# A nanobody against a DUF1318 protein from Sphingomicrobium

The binder covers a mostly helical surface of its target, where nonpolar side chains lie among positively charged arginines. The target is a DUF1318 domain-containing protein from Sphingomicrobium, and the sequence used may be just one domain of it. The binder is a nanobody of 115 residues, whose three variable loops are called CDR1, CDR2 and CDR3.

Target sequence: MIGALFLLAAQSATPAGLVGEAIAKGQVGERYDGYLDFVATPEDALRRAVRDINIRRRLLYGQLAERRSVAPREVGITAGCNLMARTPEKGWYQLPEGWQRRAPGQPVALPDYCGAVAGGAR

Starting nanobody: QVQLVESGGALVQPGGSLRLSCAASGFDAIFYDMRWYRQAPGKEREWVAGMKILSLSISYEDSVKGRFTISRDDARNTVYLQMNSLKPEDTAVYYCNVFYGRDYWGQGTQVTVSS

Modelled complex:
Amino acid sequence: MIGALFLLAAQSATPAGLVGEAIAKGQVGERYDGYLDFVATPEDALRRAVRDINIRRRLLYGQLAERRSVAPREVGITAGCNLMARTPEKGWYQLPEGWQRRAPGQPVALPDYCGAVAGGAR
Amino acid sequence: QVQLVESGGALVQPGGSLRLSCAASGFDAIFYDMRWYRQAPGKEREWVAGMKILSLSISYEDSVKGRFTISRDDARNTVYLQMNSLKPEDTAVYYCNVFYGRDYWGQGTQVTVSS
Repeated sequence: MIGALFLLAAQSATPAGLVGEAIAKGQVGERYDGYLDFVATPEDALRRAVRDINIRRRLLYGQLAERRSVAPREVGITAGCNLMARTPEKGWYQLPEGWQRRAPGQPVALPDYCGAVAGGAR
Repeated sequence: QVQLVESGGALVQPGGSLRLSCAASGFDAIFYDMRWYRQAPGKEREWVAGMKILSLSISYEDSVKGRFTISRDDARNTVYLQMNSLKPEDTAVYYCNVFYGRDYWGQGTQVTVSS
């Protein structure tokens, strides 16, 4: 028991593991503009993990935007469509009008402008 | 218009290295899950490695962990599979895959590991 519990805790403690667990618990969600945000006030470790991911995303969106000759915001919105589509059942995603929850048994209700950009996860 | 083109397959000796490329066109690969599969003679196609959207997660089939590395070059819209410490068991046609409304596959590139 102790060894198994320790392994689970260690895996959840990695930055990626913390964010993945937080999304599954409905504590973090994807915004329509391609950035993570908090549904509820996070503990410091989660706050730092999300901040670090968002910093890396901002740099990536800027690089892609330059290559594609579009605004970084447009790249972020494209990413947001694909990222929101992966929200687990009962999970949260954020549209401009506020937080939305994915209804059980239903796909994420993506905005019309997302069109076919939402890729399927397997 | 979605297209995947693999390249880099060759004949190499055991212990050798190869780098496979998957050049994507018609979509931005960074926003999709990109996967490598392989198919050995007389066997079913099997998953080898995957890279999630925005490189959020990278995973490998157990037999290639530590030997194979998936990576990407966003400027070239290309995903790579670096294969080190190659074994005869790695002999296969290697395929790149993406789900973009449906599954798309490249034509494959042959890797042969033989003395």

Every structure and binding outcome here comes from a prediction model, and none has been measured in an assay. Residues are numbered sequentially along each chain, without an antibody numbering scheme. Each variant makes one swap in the template, meaning the best design so far, and is compared with it. The starting nanobody is the first template.

## CDR1 and CDR2 on the target's helices

What does F31->N, in the binder's CDR1, do to predicted binding?

Result: Predicted binding is much weaker. In the template, F31 rests against the target's T78 and A79, whereas the model cannot place the variant with confidence. Asparagine is smaller and polar, so it probably makes a poor cover for the methyl groups of these residues.

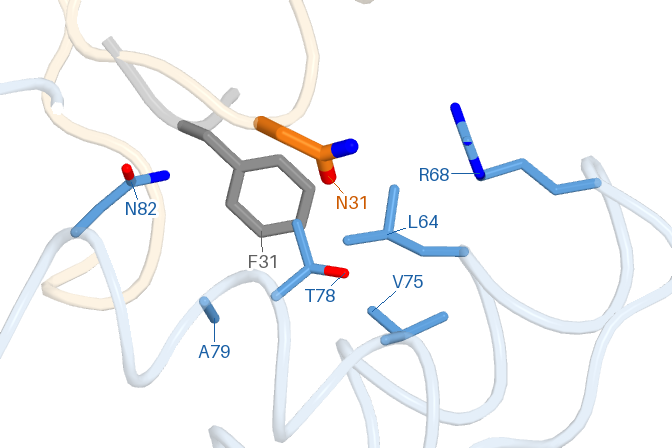
F31->N beside the target's V75, T78 and A79, with the old side chain gray, the new one orange and target residues blue. Each close-up shows one of several predicted models, with close polar atoms joined by dashes; only those that persist from model to model count as bonds in the text.

How does L54->F, in CDR2, compare with the template?

Result: It comes out far behind in the prediction. The binder's L54 nestles against the target's L60, Y61 and L83, and with phenylalanine no reliable pose emerges. Both side chains are hydrophobic, which suggests that the broad, rigid ring has the wrong shape for this spot.

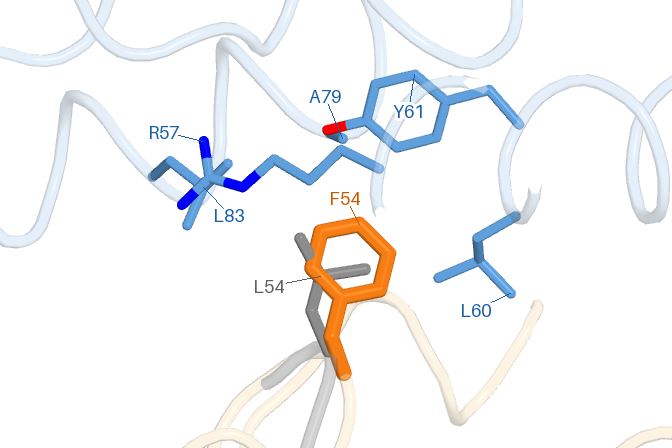
L54->F with the target's L60, Y61 and L83.

What follows from D28->H in CDR1?

Result: The swap is predicted to impair binding. The binder's D28 forms a salt bridge with the target's R68, while the variant's position on the target is uncertain. Histidine is mostly neutral, so the loss of charge pairing is a likely cause.

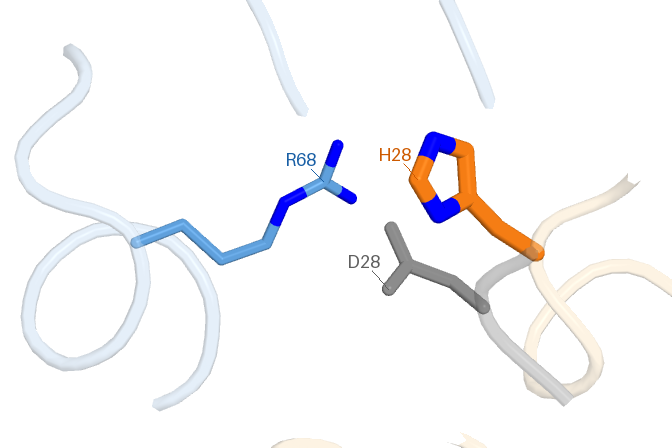
D28->H next to the target's R68.

How does the binder fare with F31->G in CDR1?

Result: By the model, it is far less likely to bind. Glycine leaves no side chain to cover the target's T78 and A79, and no dependable complex is found. Lost nonpolar contact could explain this, as it could for asparagine, and a looser loop may add to the cost.

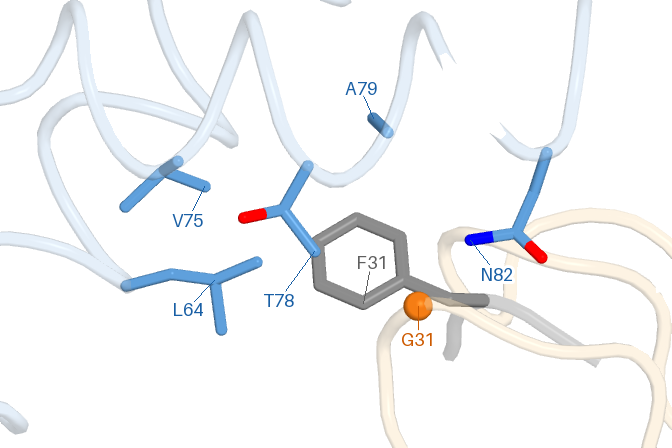
F31->G near the target's V75, T78 and A79.

What is the effect of I53->Y in CDR2?

Result: Predicted binding weakens sharply. The binder's I53 lies against the target's N82, L83 and R86, but the tyrosine variant has no trustworthy placement. A long aromatic side chain with a polar tip may be unable to stand in for compact, nonpolar isoleucine.

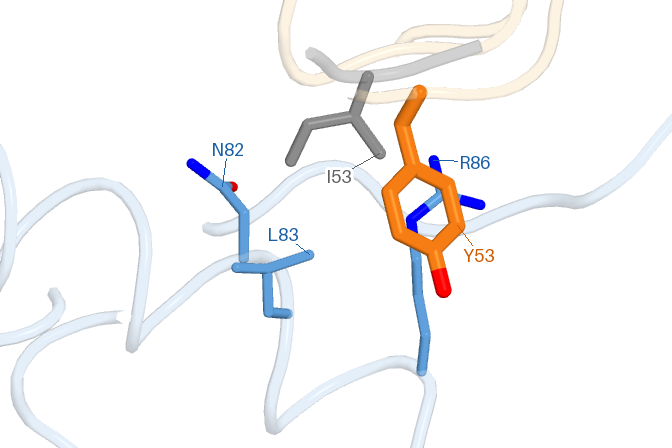
I53->Y with the target's N82, L83 and R86.

Where does I30->K, in CDR1, leave the design?

Result: The variant falls far behind in the prediction. The binder's I30 makes hydrophobic contact with the target's L60 and L64, and with lysine the model finds no convincing arrangement. A positive charge is presumably unwelcome against leucines, especially on a surface already rich in arginine.

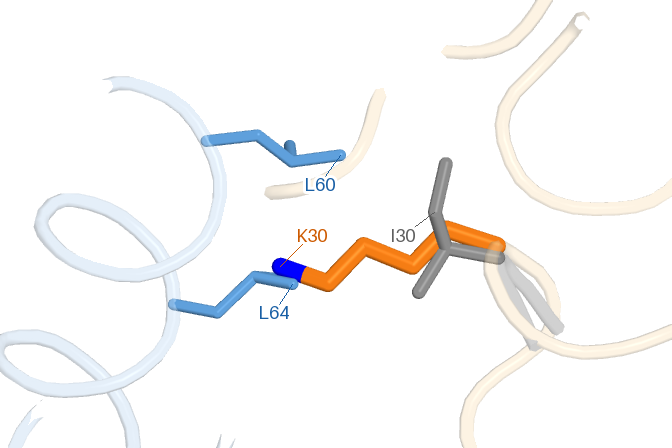
I30->K by the target's L60 and L64, with the variant laid onto the template's pose.

What does the model make of D33->S in CDR1?

Result: It predicts that the swap greatly impairs binding. The binder's D33 pairs with the target's R86 in a salt bridge, and the serine variant cannot be positioned reliably. Serine can form hydrogen bonds but carries no charge, so the charge appears to matter here.

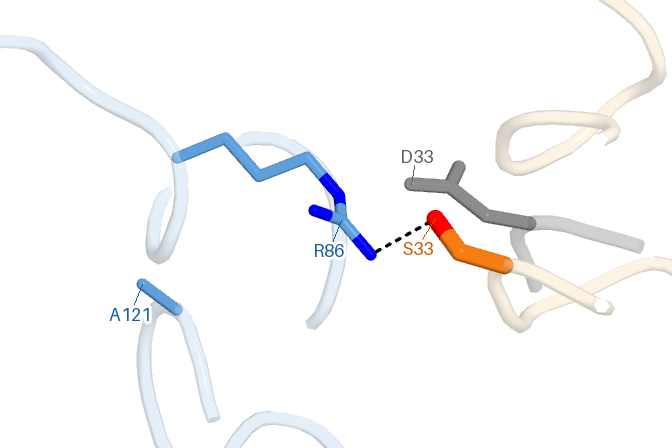
D33->S with the target's R86 and A121.

What happens with L54->P in CDR2?

Result: Binding is predicted to be much weaker. The leucine that meets the target's L60, Y61 and L83 is gone, and the pose becomes uncertain. Proline has a shorter reach and constrains the backbone, and either could spoil the fit. The starting nanobody is still the template.

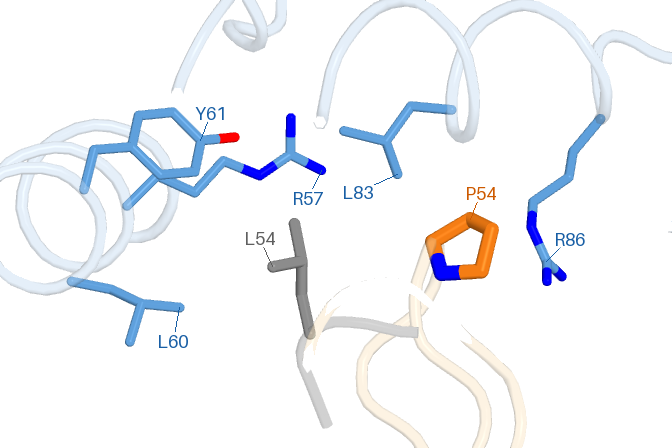
L54->P near the target's L60, Y61 and L83, with the variant laid onto the template's pose.

## The rim of the interface and the target's tail

How does R35->W, in CDR1, change the prediction?

Result: Predicted binding is stronger, and this variant becomes the template. The binder's R35 sits close to the target's terminal R122, bringing like charges together. W35 makes no consistent contact with the target, so the gain plausibly comes from relieving repulsion. Whether tryptophan in particular is needed remains untested.

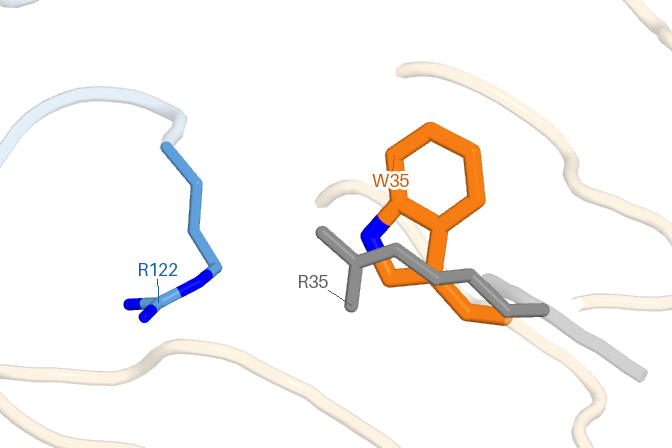
R35->W and the target's R122.

What does F99->G, in CDR3, do to this template?

Result: The variant comes out behind in the prediction. The binder's F99 leans on the target's R122, whereas G99 forms a hydrogen bond from its backbone to that of the target's G119. The new bond apparently does not make up for losing an aromatic ring, a good partner for arginine.

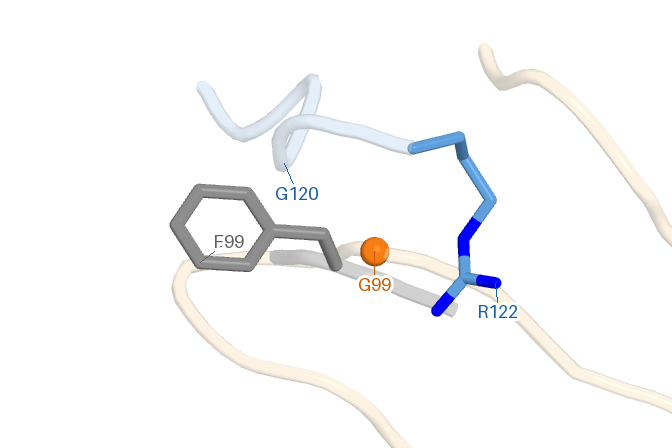
F99->G with the target's G120 and R122.

How does L56->N, in CDR2, fare?

Result: The model rates it less likely to bind. Leucine and asparagine at this binder position both just graze the target's R57 and L83, so the contacts do not explain the difference. A polar side chain may suit the loop or its surroundings less well.

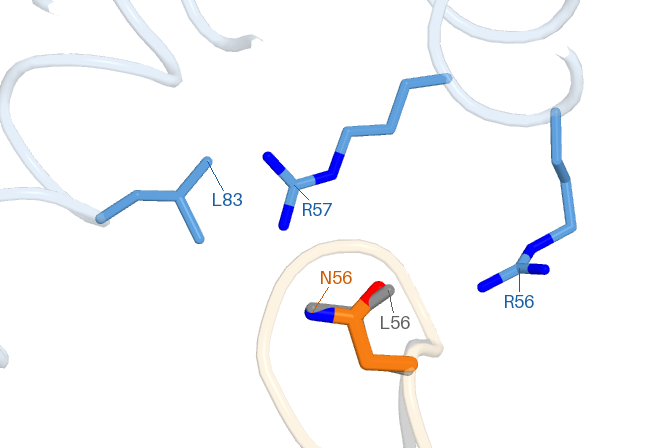
L56->N near the target's R56, R57 and L83.

What comes of F99->V in CDR3?

Result: This swap is predicted to impair binding. V99 only brushes the target's G119 and G120, without phenylalanine's contact with R122. The binder's D103 also loses its salt bridge to that arginine. Taken with the glycine variant, this suggests that a large ring helps hold the target's tail in place.

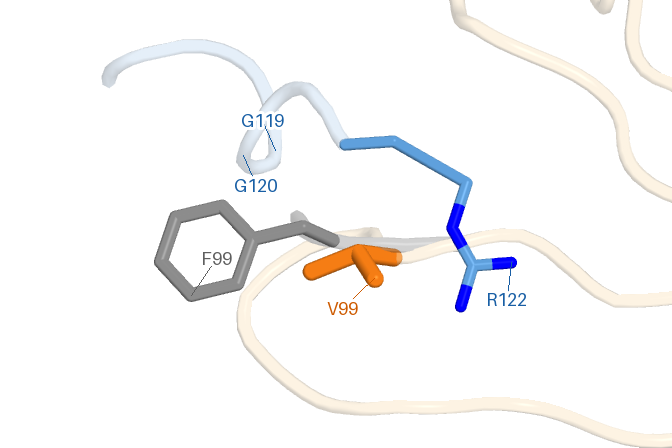
F99->V with the target's G119, G120 and R122.

## The helical face and its flanking arginines

How does L54->M, in CDR2, measure up?

Result: Predicted binding is far weaker. In the current template, the binder's L54 touches the target's L60, Y61 and A79. Methionine keeps L60 and Y61 but meets L83 in place of A79, and elsewhere the bridge from the binder's D103 to the target's R122 disappears.

The local change hardly explains so large a drop. Together with phenylalanine and proline, however, it suggests that leucine's branched shape matters as well as its hydrophobicity.

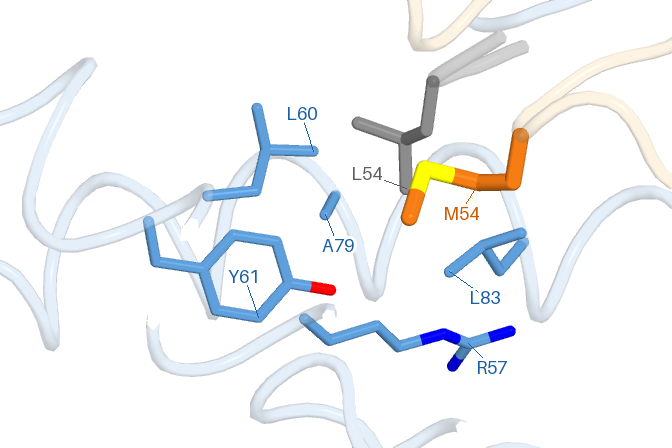
L54->M among the target's L60, Y61, A79 and L83.

What is predicted for D28->E in CDR1?

Result: The design is less likely to bind, by the model. E28 keeps the salt bridge with the target's R68 and also lies against that residue, so the contacts reveal no obvious loss. Glutamate's longer, more flexible side chain may be costlier to hold in position.

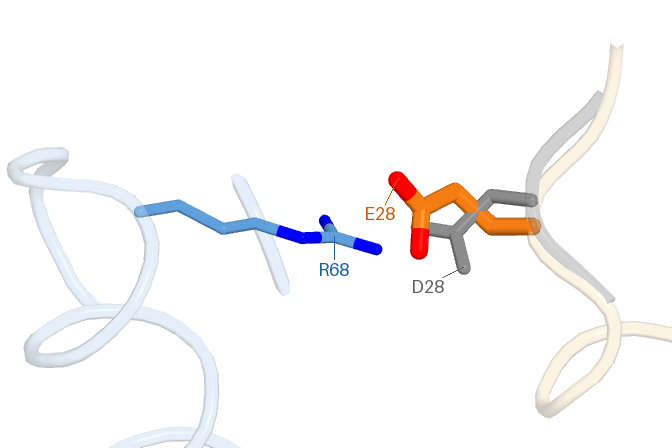
D28->E beside the target's R68.

What does D28->H do now that the template carries W35?

Result: It lands far behind in the prediction. The acid that pairs with the target's R68 is removed, and again the model settles on no clear pose. Histidine trails on both templates and glutamate trails on this one, which points to a preference for both aspartate's charge and its short length.

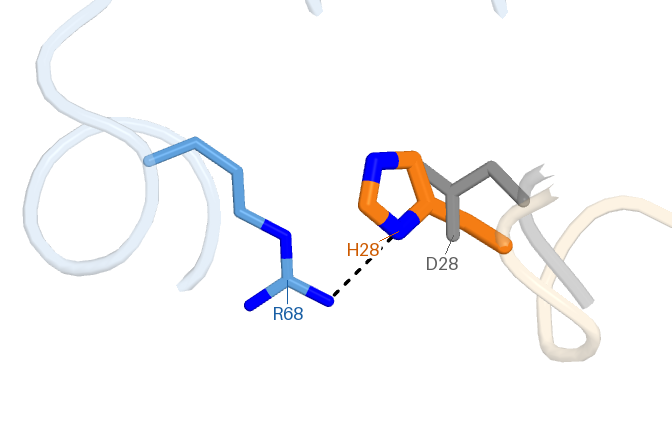
D28->H in the W35 template, with the target's R68.

How does F31->L, in CDR1, affect the design?

Result: The swap is predicted to improve binding, and the variant becomes the template. F31 contacts the target's V75, T78 and A79, while L31 keeps V75 and otherwise settles against Y61 and L64. Unlike asparagine or glycine, leucine offers a sizeable nonpolar surface, and it seems to fit this patch better than the ring does.

Other contacts change too. The binder's D28 now touches the target's L64, and the binder's L54 lies against the target's R57 and hydrogen-bonds to it through its own backbone. Meanwhile the binder's I53 comes away from the target's N82, L83 and R86. The gain may reflect this whole rearrangement.

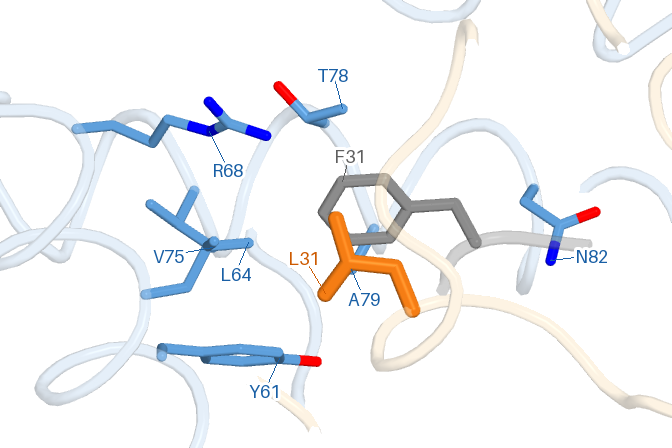
F31->L with the target's Y61, L64, V75, T78 and A79.

What does I53->T, in CDR2, do to the L31 template?

Result: Predicted binding becomes much weaker. The binder's I53 now makes only glancing contact with the target's R56 and L60. With T53 the pose shifts, and the threonine rests on the target's N82 and L83 and hydrogen-bonds to R86.

The binder's L31 and Y32 gain contacts with the target's N82 and T78, respectively. However, its L31 and L54 both leave the target's Y61, L54 loses its hydrogen bond to the target's R57, and the binder's K52 approaches the like-charged target R86. Those costs seem to outweigh the gains.

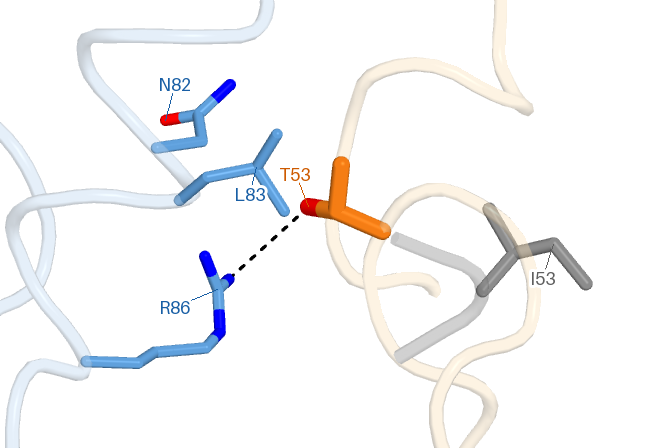
I53->T with the target's N82, L83 and R86, and the old binder laid onto the new pose.

What is the outcome of S55->D in CDR2?

Result: The variant is behind the template in the prediction. The binder's S55 lightly touches the target's A16, I53 and R57, but D55 finds no lasting partner, and the pose shifts.

The binder's L31 gives up the target's Y61 and V75 and gains a backbone hydrogen bond to N82. The binder's I53 reaches the target's L83, its L54 loses the bond to the target's R57, and its K52 nears the target's R86. The added acid seems to disturb the fit without earning a salt bridge.

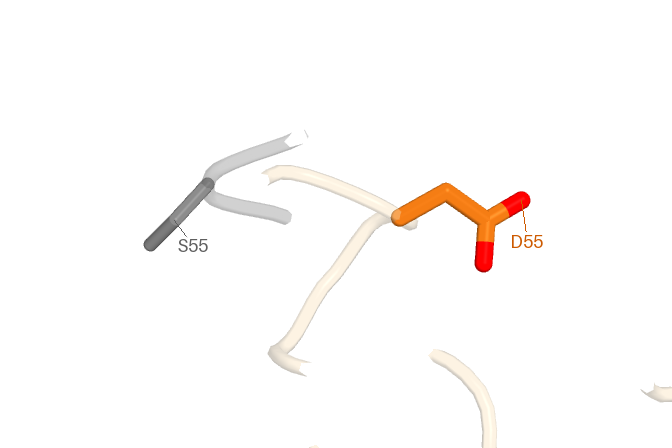
S55->D with the old binder laid onto the new pose and no target residue close enough to be drawn.

## What this target wants from a binder

The best design carries F31->L/R35->W. Its predicted binding is much stronger than that of the starting nanobody, and the model is confident in its interface.

Final nanobody: QVQLVESGGALVQPGGSLRLSCAASGFDAILYDMWWYRQAPGKEREWVAGMKILSLSISYEDSVKGRFTISRDDARNTVYLQMNSLKPEDTAVYYCNVFYGRDYWGQGTQVTVSS

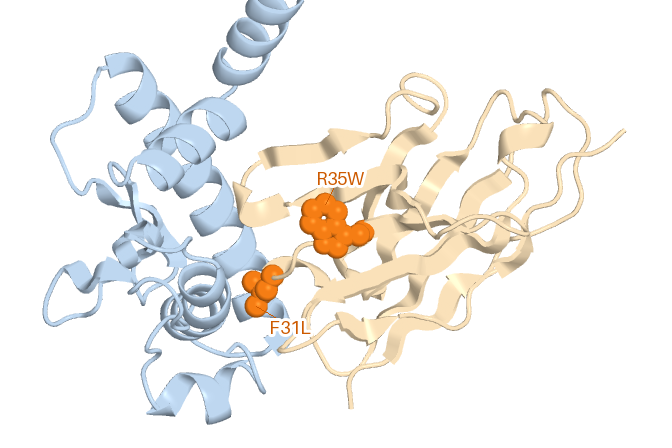
The final complex, with the target pale blue, the binder pale orange and the side chains that differ from the start as orange spheres.

The predictions favor compact, branched hydrophobic side chains at the center of the interface. The binder's I30 covers the target's L60, its L31 meets Y61, L64 and V75, and its L54 meets R57, Y61 and L83. Alongside them, the binder's Y32 rests on the target's N82, and its L56 on the target's I53 and R56.

Around that center, the predictions favor acids paired with particular arginines: the binder's D28 with the target's R68, and its D33 with the target's R86. They also favor keeping the binder's I53, S55 and F99, although none is a main contact in the final pose.

The model disfavors lysine at binder position 30, asparagine or glycine at 31, asparagine at 56, and every replacement tried for D28, D33 and L54, even conservative ones. It also appears to penalize positive charge near the target's arginines, as at binder position 35. Extra negative charge is no general remedy, since an unpaired acid at position 55 weakens predicted binding.